The target is a Clan AA aspartic protease from the Patescibacteria group.

Target sequence: MIHGAIYNSRPLIPLTIGWNSKTQEVTALVDTGFTGELKISLKDAVELGIETTHTELITLADENTVGMFAGLAQVSMEGAQKTMEVLISDGMPIIGVGLLKKFGYILTVNFPASLVSLKK

Starting minibinder sequence: DSEVARRILQFMEEHGKEVAGMSPRGARLLWRLIQILYIYEDDPEKMIRKVKEHLETEEVKKLSKQDKRVHVLLLRAVGLNEIANEFAFLFVN

Predicted structure:
């Protein structure tokens, strides 16, 4: 079971991201509105040495579109390591439904208790 | 906070459709240019040398006109206008 926290009404969890020999431990927003797997900042992507494989056109809530670089990153959770598609965009790291599905996690968010957990 | 990172992010917002329309090879090569610009921000002489070396590779020379145009847009966005104009001249015809 992974334990996180709720901060300013945002569910946050820890995870380890890496590529090749570089790793970072980050605190990520769990966003069930993000159907992809992982989003990280430009700074994190450069520091990890992420290599992009393509670009994606992403439509935002205001129906504007932006291009994002997409690549691969390794994610480690509770001793399991999986390759994730990563999008590169401004802001804090975000994990989406695609990551939760790949690892097989049940997400629990308890706002009154300020608790976030991932369990199988 | 990095001024180059801010200009790169602004470029991605302003030219999102052009970026999204790149071939996979074009996207990989543009990303390598972004890494050079970010990593060597504080060493302009080395950054300029690395940028010129990147643009002179056969991989970049083989890109489509559209992919090369996106490189020009990025170079201008970060203030490397002379390099951008020289590169653009090589493929306009």
């Amino acid at each position: 079971m992974i334990h996180g926290a709720i901060y300013n009404s945002r569910p946050l969890i820890p995870l380890t991201i890496g590529w090749n020999s570089k790793t970072q431990e980050v605190t990520a927003l769990v966003d069930t509105g993000f159907t992809g797997e992982l989003k990280i900042s430009l700074k994190d992507a450069v520091e990890l040495g992420i290599e992009t494989t393509h670009t994606e056109l992403i439509t935002l809530a205001d129906e504007n579109t932006v291009g994002m670089f997409a690549g691969l990153a390794q994610v480690s959770m509770e001793g399991a390591q999986k390759t994730m598609e990563v999008l590169i965009s401004d802001g804090m790291p975000i994990i989406g439904v695609g990551l939760l599905k790949k690892f097989g996690y049940i997400l629990t968010v308890n706002f009154p208790a300020s608790l976030v957990s991932l369990k199988k | 906070d990095s001024e180059v990172a801010r200009r790169i992010l602004q470029f991605m917002e302003e030219h999102g459709k052009e970026v999204a329309g790149m071939s996979p090879r074009g996207a990989r090569l543009l990303w390598r240019l972004i890494q050079i610009l970010y990593i060597y921000e504080d060493d302009p002489e080395k950054m300029i040398r690395k940028v010129k070396e990147h643009l002179e590779t056969e991989e970049v020379k083989k890109l489509s006109k559209q992919d090369k145009r996106v490189h020009v847009l990025l170079l201008r966005a970060v203030g490397l206008n002379e390099i951008a104009n020289e590169f653009a001249f090589l493929f306009v015809n």

All structures and effects on binding were computed rather than measured, and reflect how a model judged each predicted interface.

## Step 1: P24L

P24L, in the binder's second helix, was predicted to destabilize the complex and was dropped. Proline had only grazed target T53. Leucine rested against target H54, while binder A27 lost its own contact with that histidine. The larger side chain may have displaced useful packing.

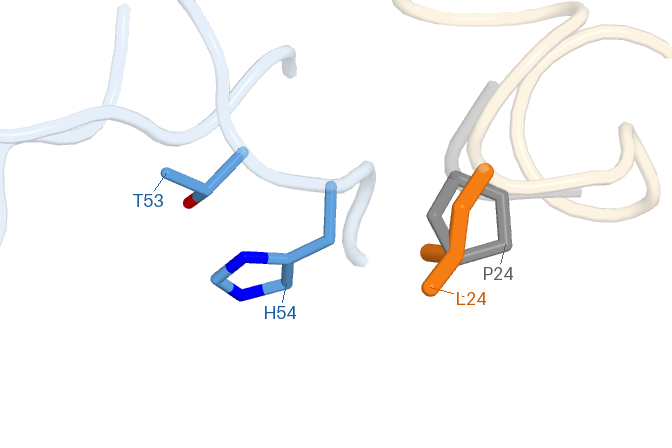
P24L near target T53 and H54, with the old side chain in gray, the new one in orange and target residues in blue. Here and below, any dashes link polar atoms that lie close in one sampled model; the text goes by what most predictions agree on, which may be fewer bonds.

## Step 2: Y38R

Farther along helix 2, Y38R also gave a less stable predicted complex than the starting design. Tyrosine had lain against target K43 and V46. Arginine kept only V46, and binder I39 lost its contact with that valine. A flexible, positive side chain was probably a poor substitute for a flat ring beside a lysine of like charge.

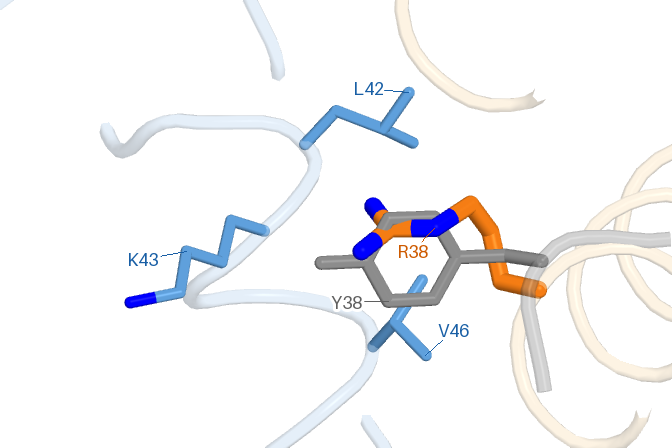
Y38R with target L42, K43 and V46.

## Step 3: A20I

The helix 1 mutation A20I was predicted to destabilize the complex and was set aside. Alanine had touched target L57 and made a backbone hydrogen bond to target T55. Isoleucine reached target L57 and G67, but both it and binder V19 lacked the earlier bonds to T55. Its branched bulk likely held the backbone away from that threonine.

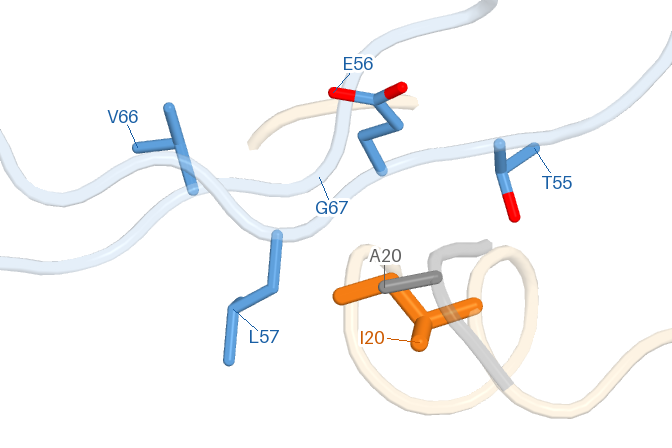
A20I among target T55, E56, L57, V66 and G67.

## Step 4: I39V

I39V, in helix 2, left predicted stability about the same and was not adopted. Isoleucine had packed against target V46, whereas valine, one carbon smaller, hardly reached it. This contact seemed to contribute little on its own.

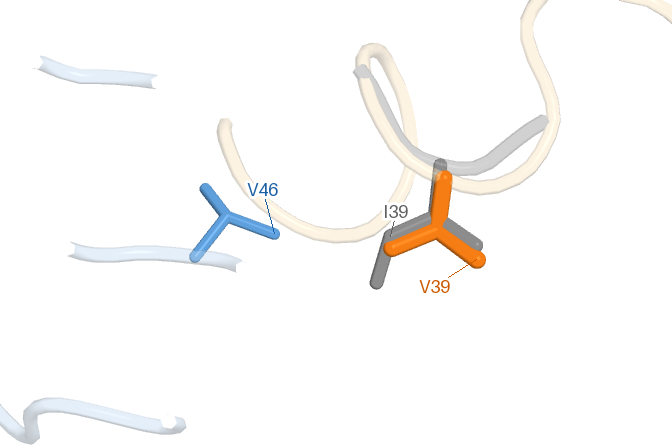
I39V beside target V46.

## Step 5: W31V

W31V, in the middle of helix 2, was predicted to destabilize the complex severely. Tryptophan had contacted target L42, A45, V46, T52, F69 and I88, and formed a hydrogen bond to the backbone of target I50. The valine variant could not be placed reliably on the target. Valine presumably filled too little of this largely hydrophobic site, and its side chain offered no hydrogen bond donor.

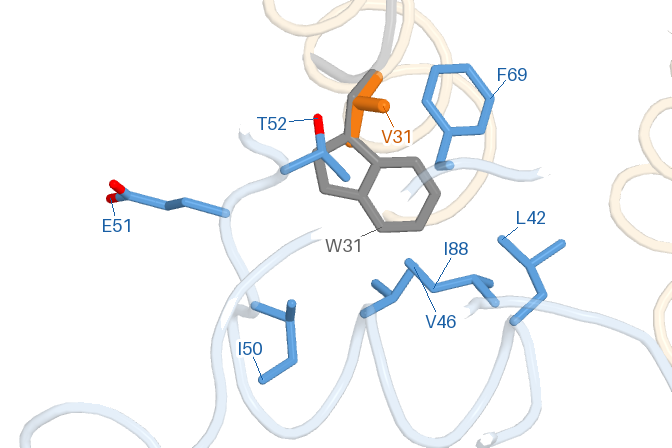
W31V laid onto the earlier design's pose, with target L42, V46, I50, T52, F69 and I88.

## Step 6: Y38F

With Y38F, the modelled complex was about as stable as before, and tyrosine was retained. Phenylalanine preserved the contacts with target K43 and V46 and added one with target L42. Read alongside Y38R, this suggested that the aromatic ring did the useful work and the hydroxyl was dispensable.

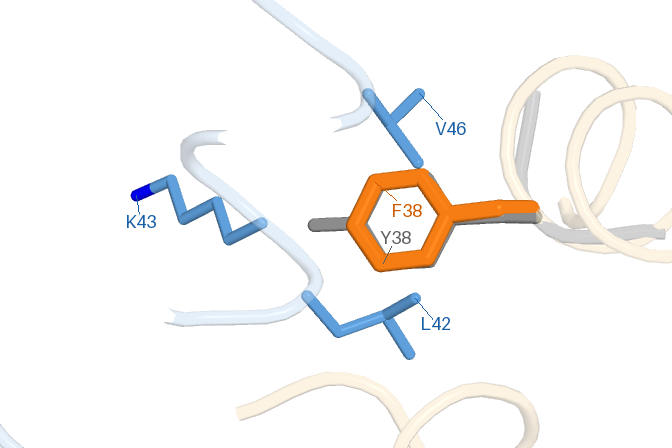
Y38F with target L42, K43 and V46.

## Step 7: G16A

G16A, in helix 1, had no clear effect on predicted stability, so the starting sequence remained the best design so far. Glycine's backbone had formed a hydrogen bond with the backbone of target G67. Alanine instead leaned on target V66, and the loss and gain may have roughly cancelled.

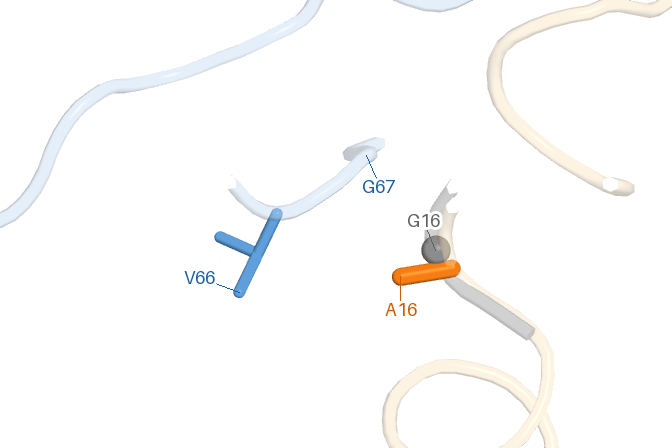
G16A next to target V66 and G67.

## Step 8: E13R

E13R, a charge reversal in helix 1, was predicted to stabilize the complex and was carried forward. Glutamate had made no lasting contact with the target. Arginine lay against target V66 and formed a salt bridge with target D90, although binder V19 lost contact with target F69. The benefit could have come from the new packing, from replacing a negative charge with a positive one near an aspartate, or from both.

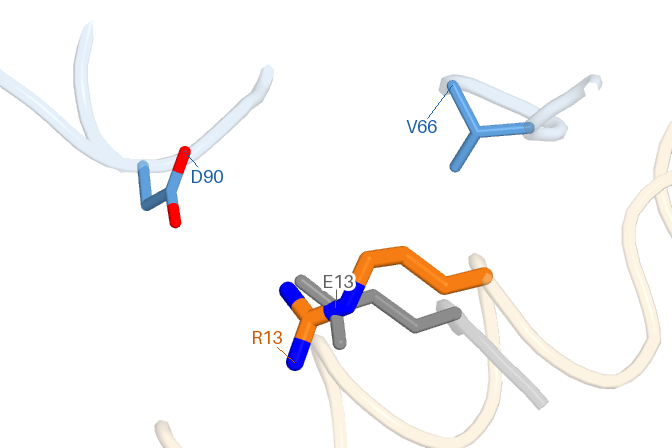
E13R with target V66 and D90.

## Step 9: L9Y

One helical turn away, L9Y further stabilized the predicted complex and joined E13R in the best design so far. In the preceding design, leucine had touched only target D90. Tyrosine spanned target L42, S89 and D90 and made a hydrogen bond to the L42 backbone, while binder Y38 also gained contact with L42. A broad ring with a polar tip appeared well suited to this mix of nonpolar surface and accessible backbone.

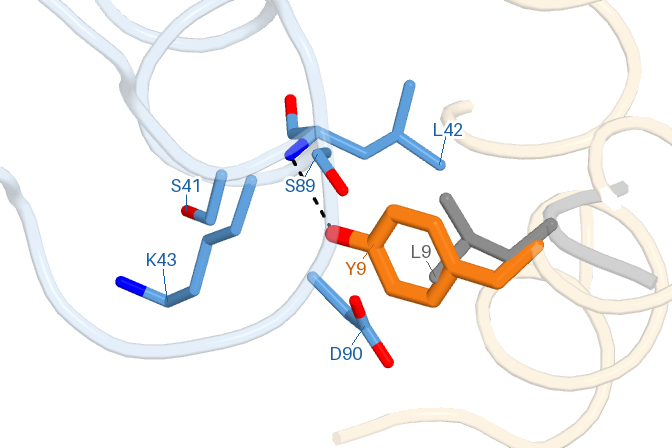
L9Y among target S41, L42, K43, S89 and D90.

## Step 10: E45A

E45A, in the binder's third helix, was predicted to be roughly neutral and was not kept. Neither glutamate nor alanine made a steady contact with the target, which probably explained why removing the charge mattered so little.

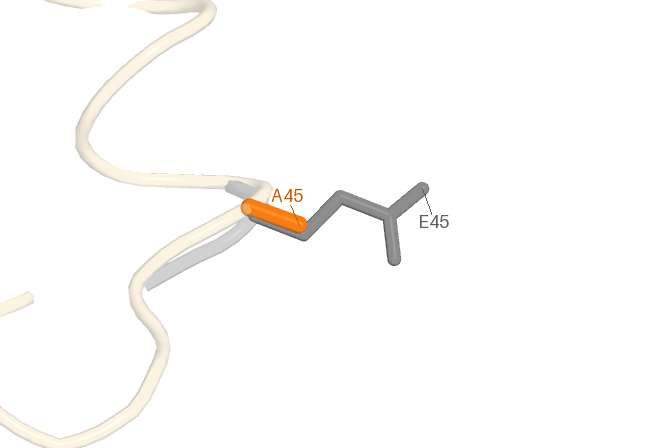
E45A, with no target residue close enough to be drawn.

## Step 11: K17E

Reversing a helix 1 charge with K17E made little difference to computed stability, and lysine stayed. It had only brushed target L57 and T65, while glutamate settled against L57. Neither formed a salt bridge with the target, so the sign of the charge seemed unimportant here.

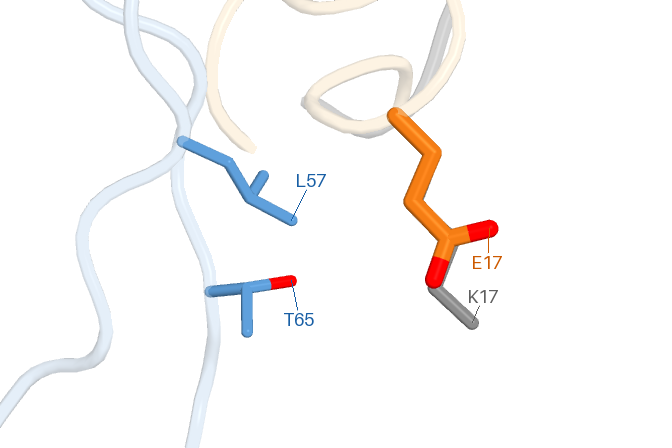
K17E near target L57 and T65.

## Step 12: I8V

I8V, also in helix 1, was predicted neither to stabilize nor to destabilize the complex appreciably, and was passed over. Both side chains touched target L42. That leucine gained a contact with binder I34 and lost one with binder W31, and the salt bridge from binder R13 to target D90 disappeared. The even outcome hinted that the benefit of E13R did not rest on that bridge alone.

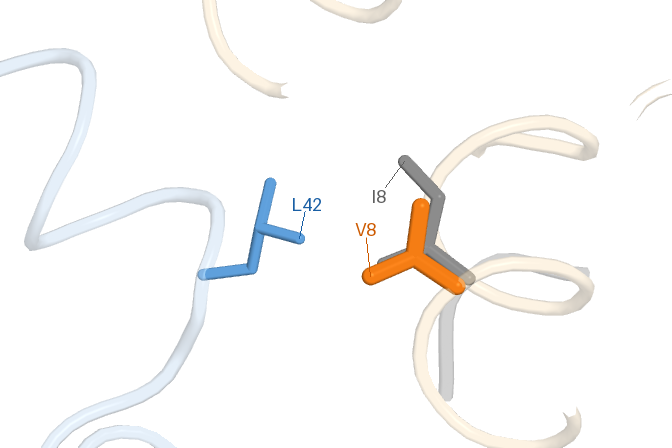
I8V beside target L42.

## Step 13: W31R

A large destabilization was predicted for W31R relative to the best design so far. Where tryptophan had bridged the target's helical L42, A45 and V46 and its strand residues F69 and I88, the arginine variant yielded no trustworthy binding arrangement. Arginine is long and can donate hydrogen bonds, but it probably could not mimic the rigid double ring, and burying its charge would be costly.

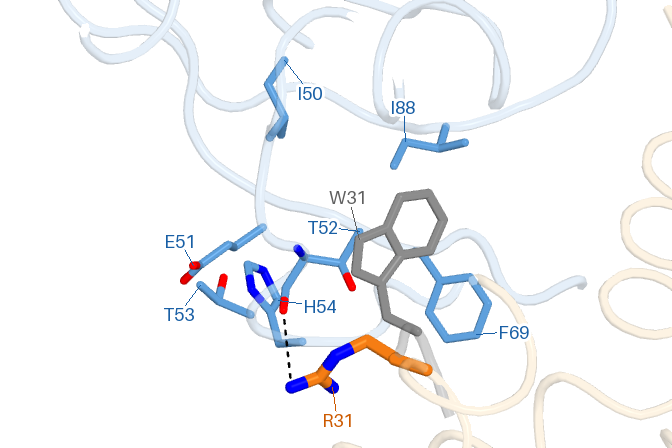
W31R with target I50, E51, T52, T53, H54, F69 and I88.

## Step 14: W31V

W31V, now made in the design carrying L9Y and E13R, was again predicted to destabilize the complex greatly. Tryptophan's broad packing and its bond to target I50 gave way to a complex with no dependable geometry. The gains in helix 1 apparently could not make up for losing this anchor.

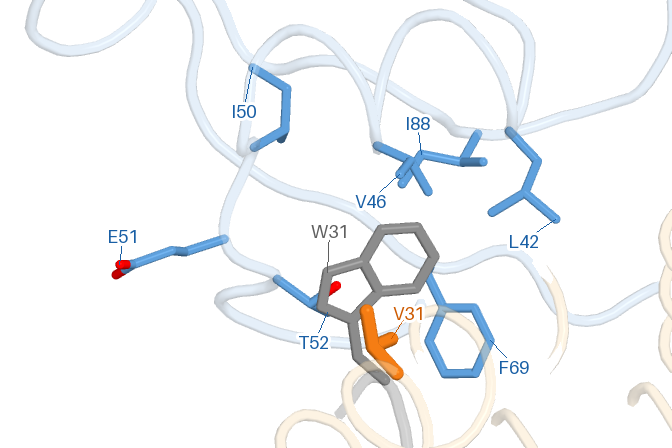
W31V with target L42, V46, I50, T52, F69 and I88.

## Step 15: M12R

In helix 1, M12R sharply destabilized the modelled complex and was discarded. Methionine had rested on target F69. Arginine kept that contact, added target V66 and formed hydrogen bonds to the backbone of target G67. However, binder I8 and Y9 both lost their packing on target L42, and Y9 lost its hydrogen bond there. Accommodating a charged group may have shifted the helix, so that local gains came at a greater cost nearby.

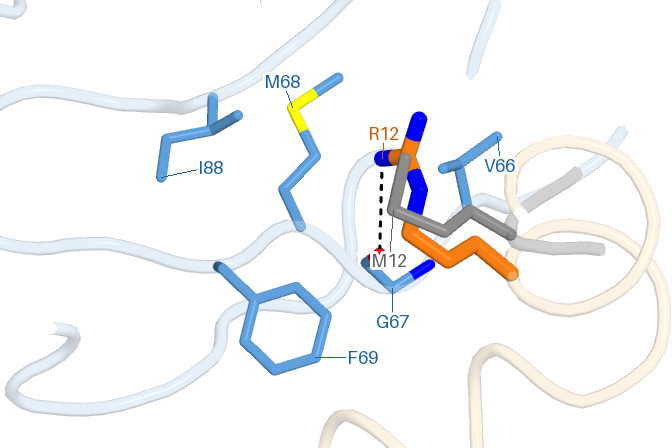
M12R among target V66, G67, M68, F69 and I88.

## Step 16: Y9I

Y9I was predicted to destabilize the complex, so tyrosine remained. Isoleucine still touched target S89 and D90, but neither packed against target L42 nor bonded to its backbone, and binder Y38 lost L42 as well. Both leucine and isoleucine thus fell short of tyrosine, plausibly for lack of its reach and hydroxyl, though these variants did not separate the two features.

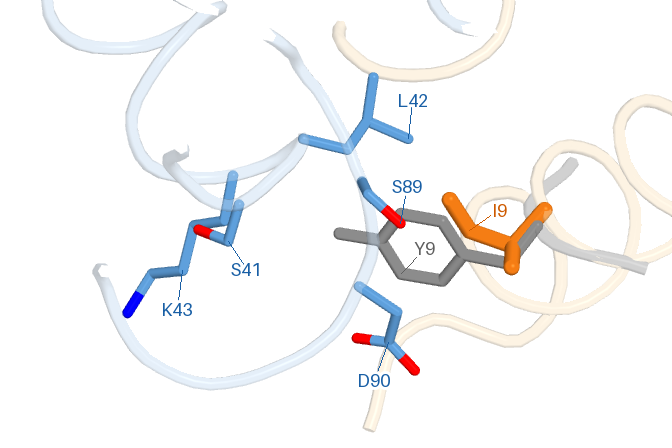
Y9I among target S41, L42, K43, S89 and D90.

## Step 17: W31A

Trimming the side chain to a methyl group with W31A made the predicted complex far less stable. Of tryptophan's target partners, alanine retained only T52 and F69, and the hydrogen bond to I50 was gone. Target L42 also exchanged a contact with binder I8 for one with binder I34. Like valine and arginine, alanine seemed unable to supply the shape and surface this site favored.

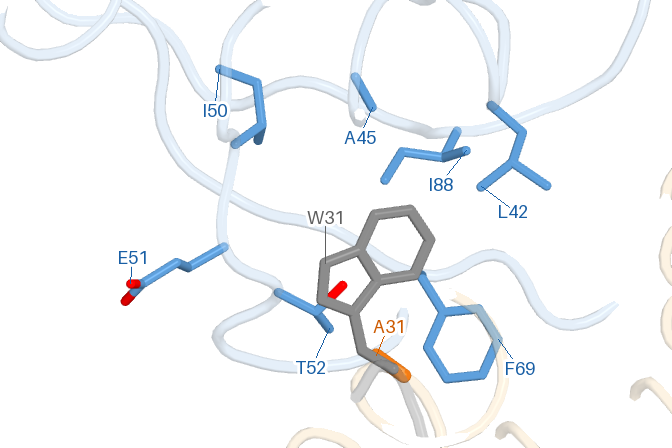
W31A with target L42, A45, I50, T52, F69 and I88.

## Step 18: M22L

M22L, in the loop between the binder's first two helices, was predicted to stabilize the complex and was kept. Methionine and leucine both lay against target F69, so the local contacts did not explain the gain. Binder I34 newly touched target L42, which might reflect a subtle resettling around the less flexible leucine.

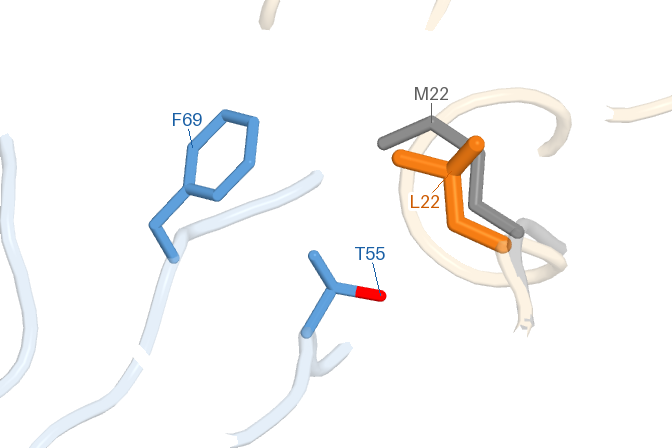
M22L near target T55 and F69.

## What this target wants from a binder

The best design overall combined L9Y, E13R and M22L. Its interface was modelled with confidence, and its complex was predicted to be far more stable than the starting one.

Final sequence: DSEVARRIYQFMREHGKEVAGLSPRGARLLWRLIQILYIYEDDPEKMIRKVKEHLETEEVKKLSKQDKRVHVLLLRAVGLNEIANEFAFLFVN

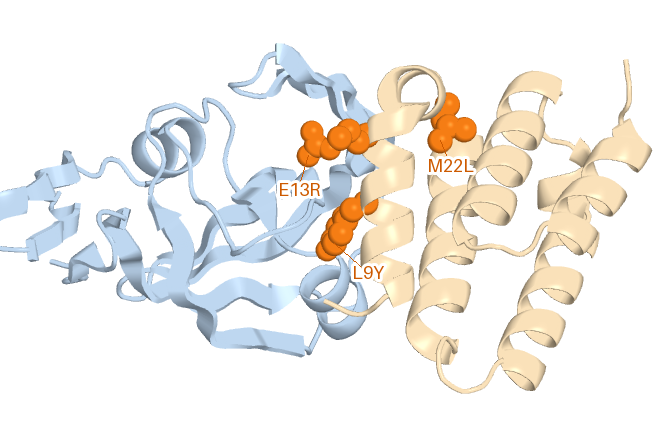
The whole final complex, with the target in pale blue, the binder in pale orange and the side chains changed by L9Y, E13R and M22L as orange spheres.

Above all, the predictions favored tryptophan at binder position 31, covering the target's hydrophobic surface around L42, V46, F69 and I88 and bonding to the I50 backbone. In helix 1, they favored tyrosine at 9 to engage target L42, methionine over arginine at 12 against target F69, and a small alanine at 20, compatible with backbone bonds to target T55. Arginine was preferred to glutamate at 13, where the final model retained its packing on target V66 but not the salt bridge. Leucine at 22 suited target F69, and either tyrosine or phenylalanine at 38 suited target K43 and V46.

The predictions argued against small or charged replacements at binder position 31, arginine at 12 or 38, aliphatic residues in place of Y9, and the bulkier side chains tried at 20 and 24. The mutations tried at 8, 16, 17, 39 and 45 were tolerated without predicted benefit. Since new contacts at one position often came with losses at another, each mutation was best judged across the whole interface.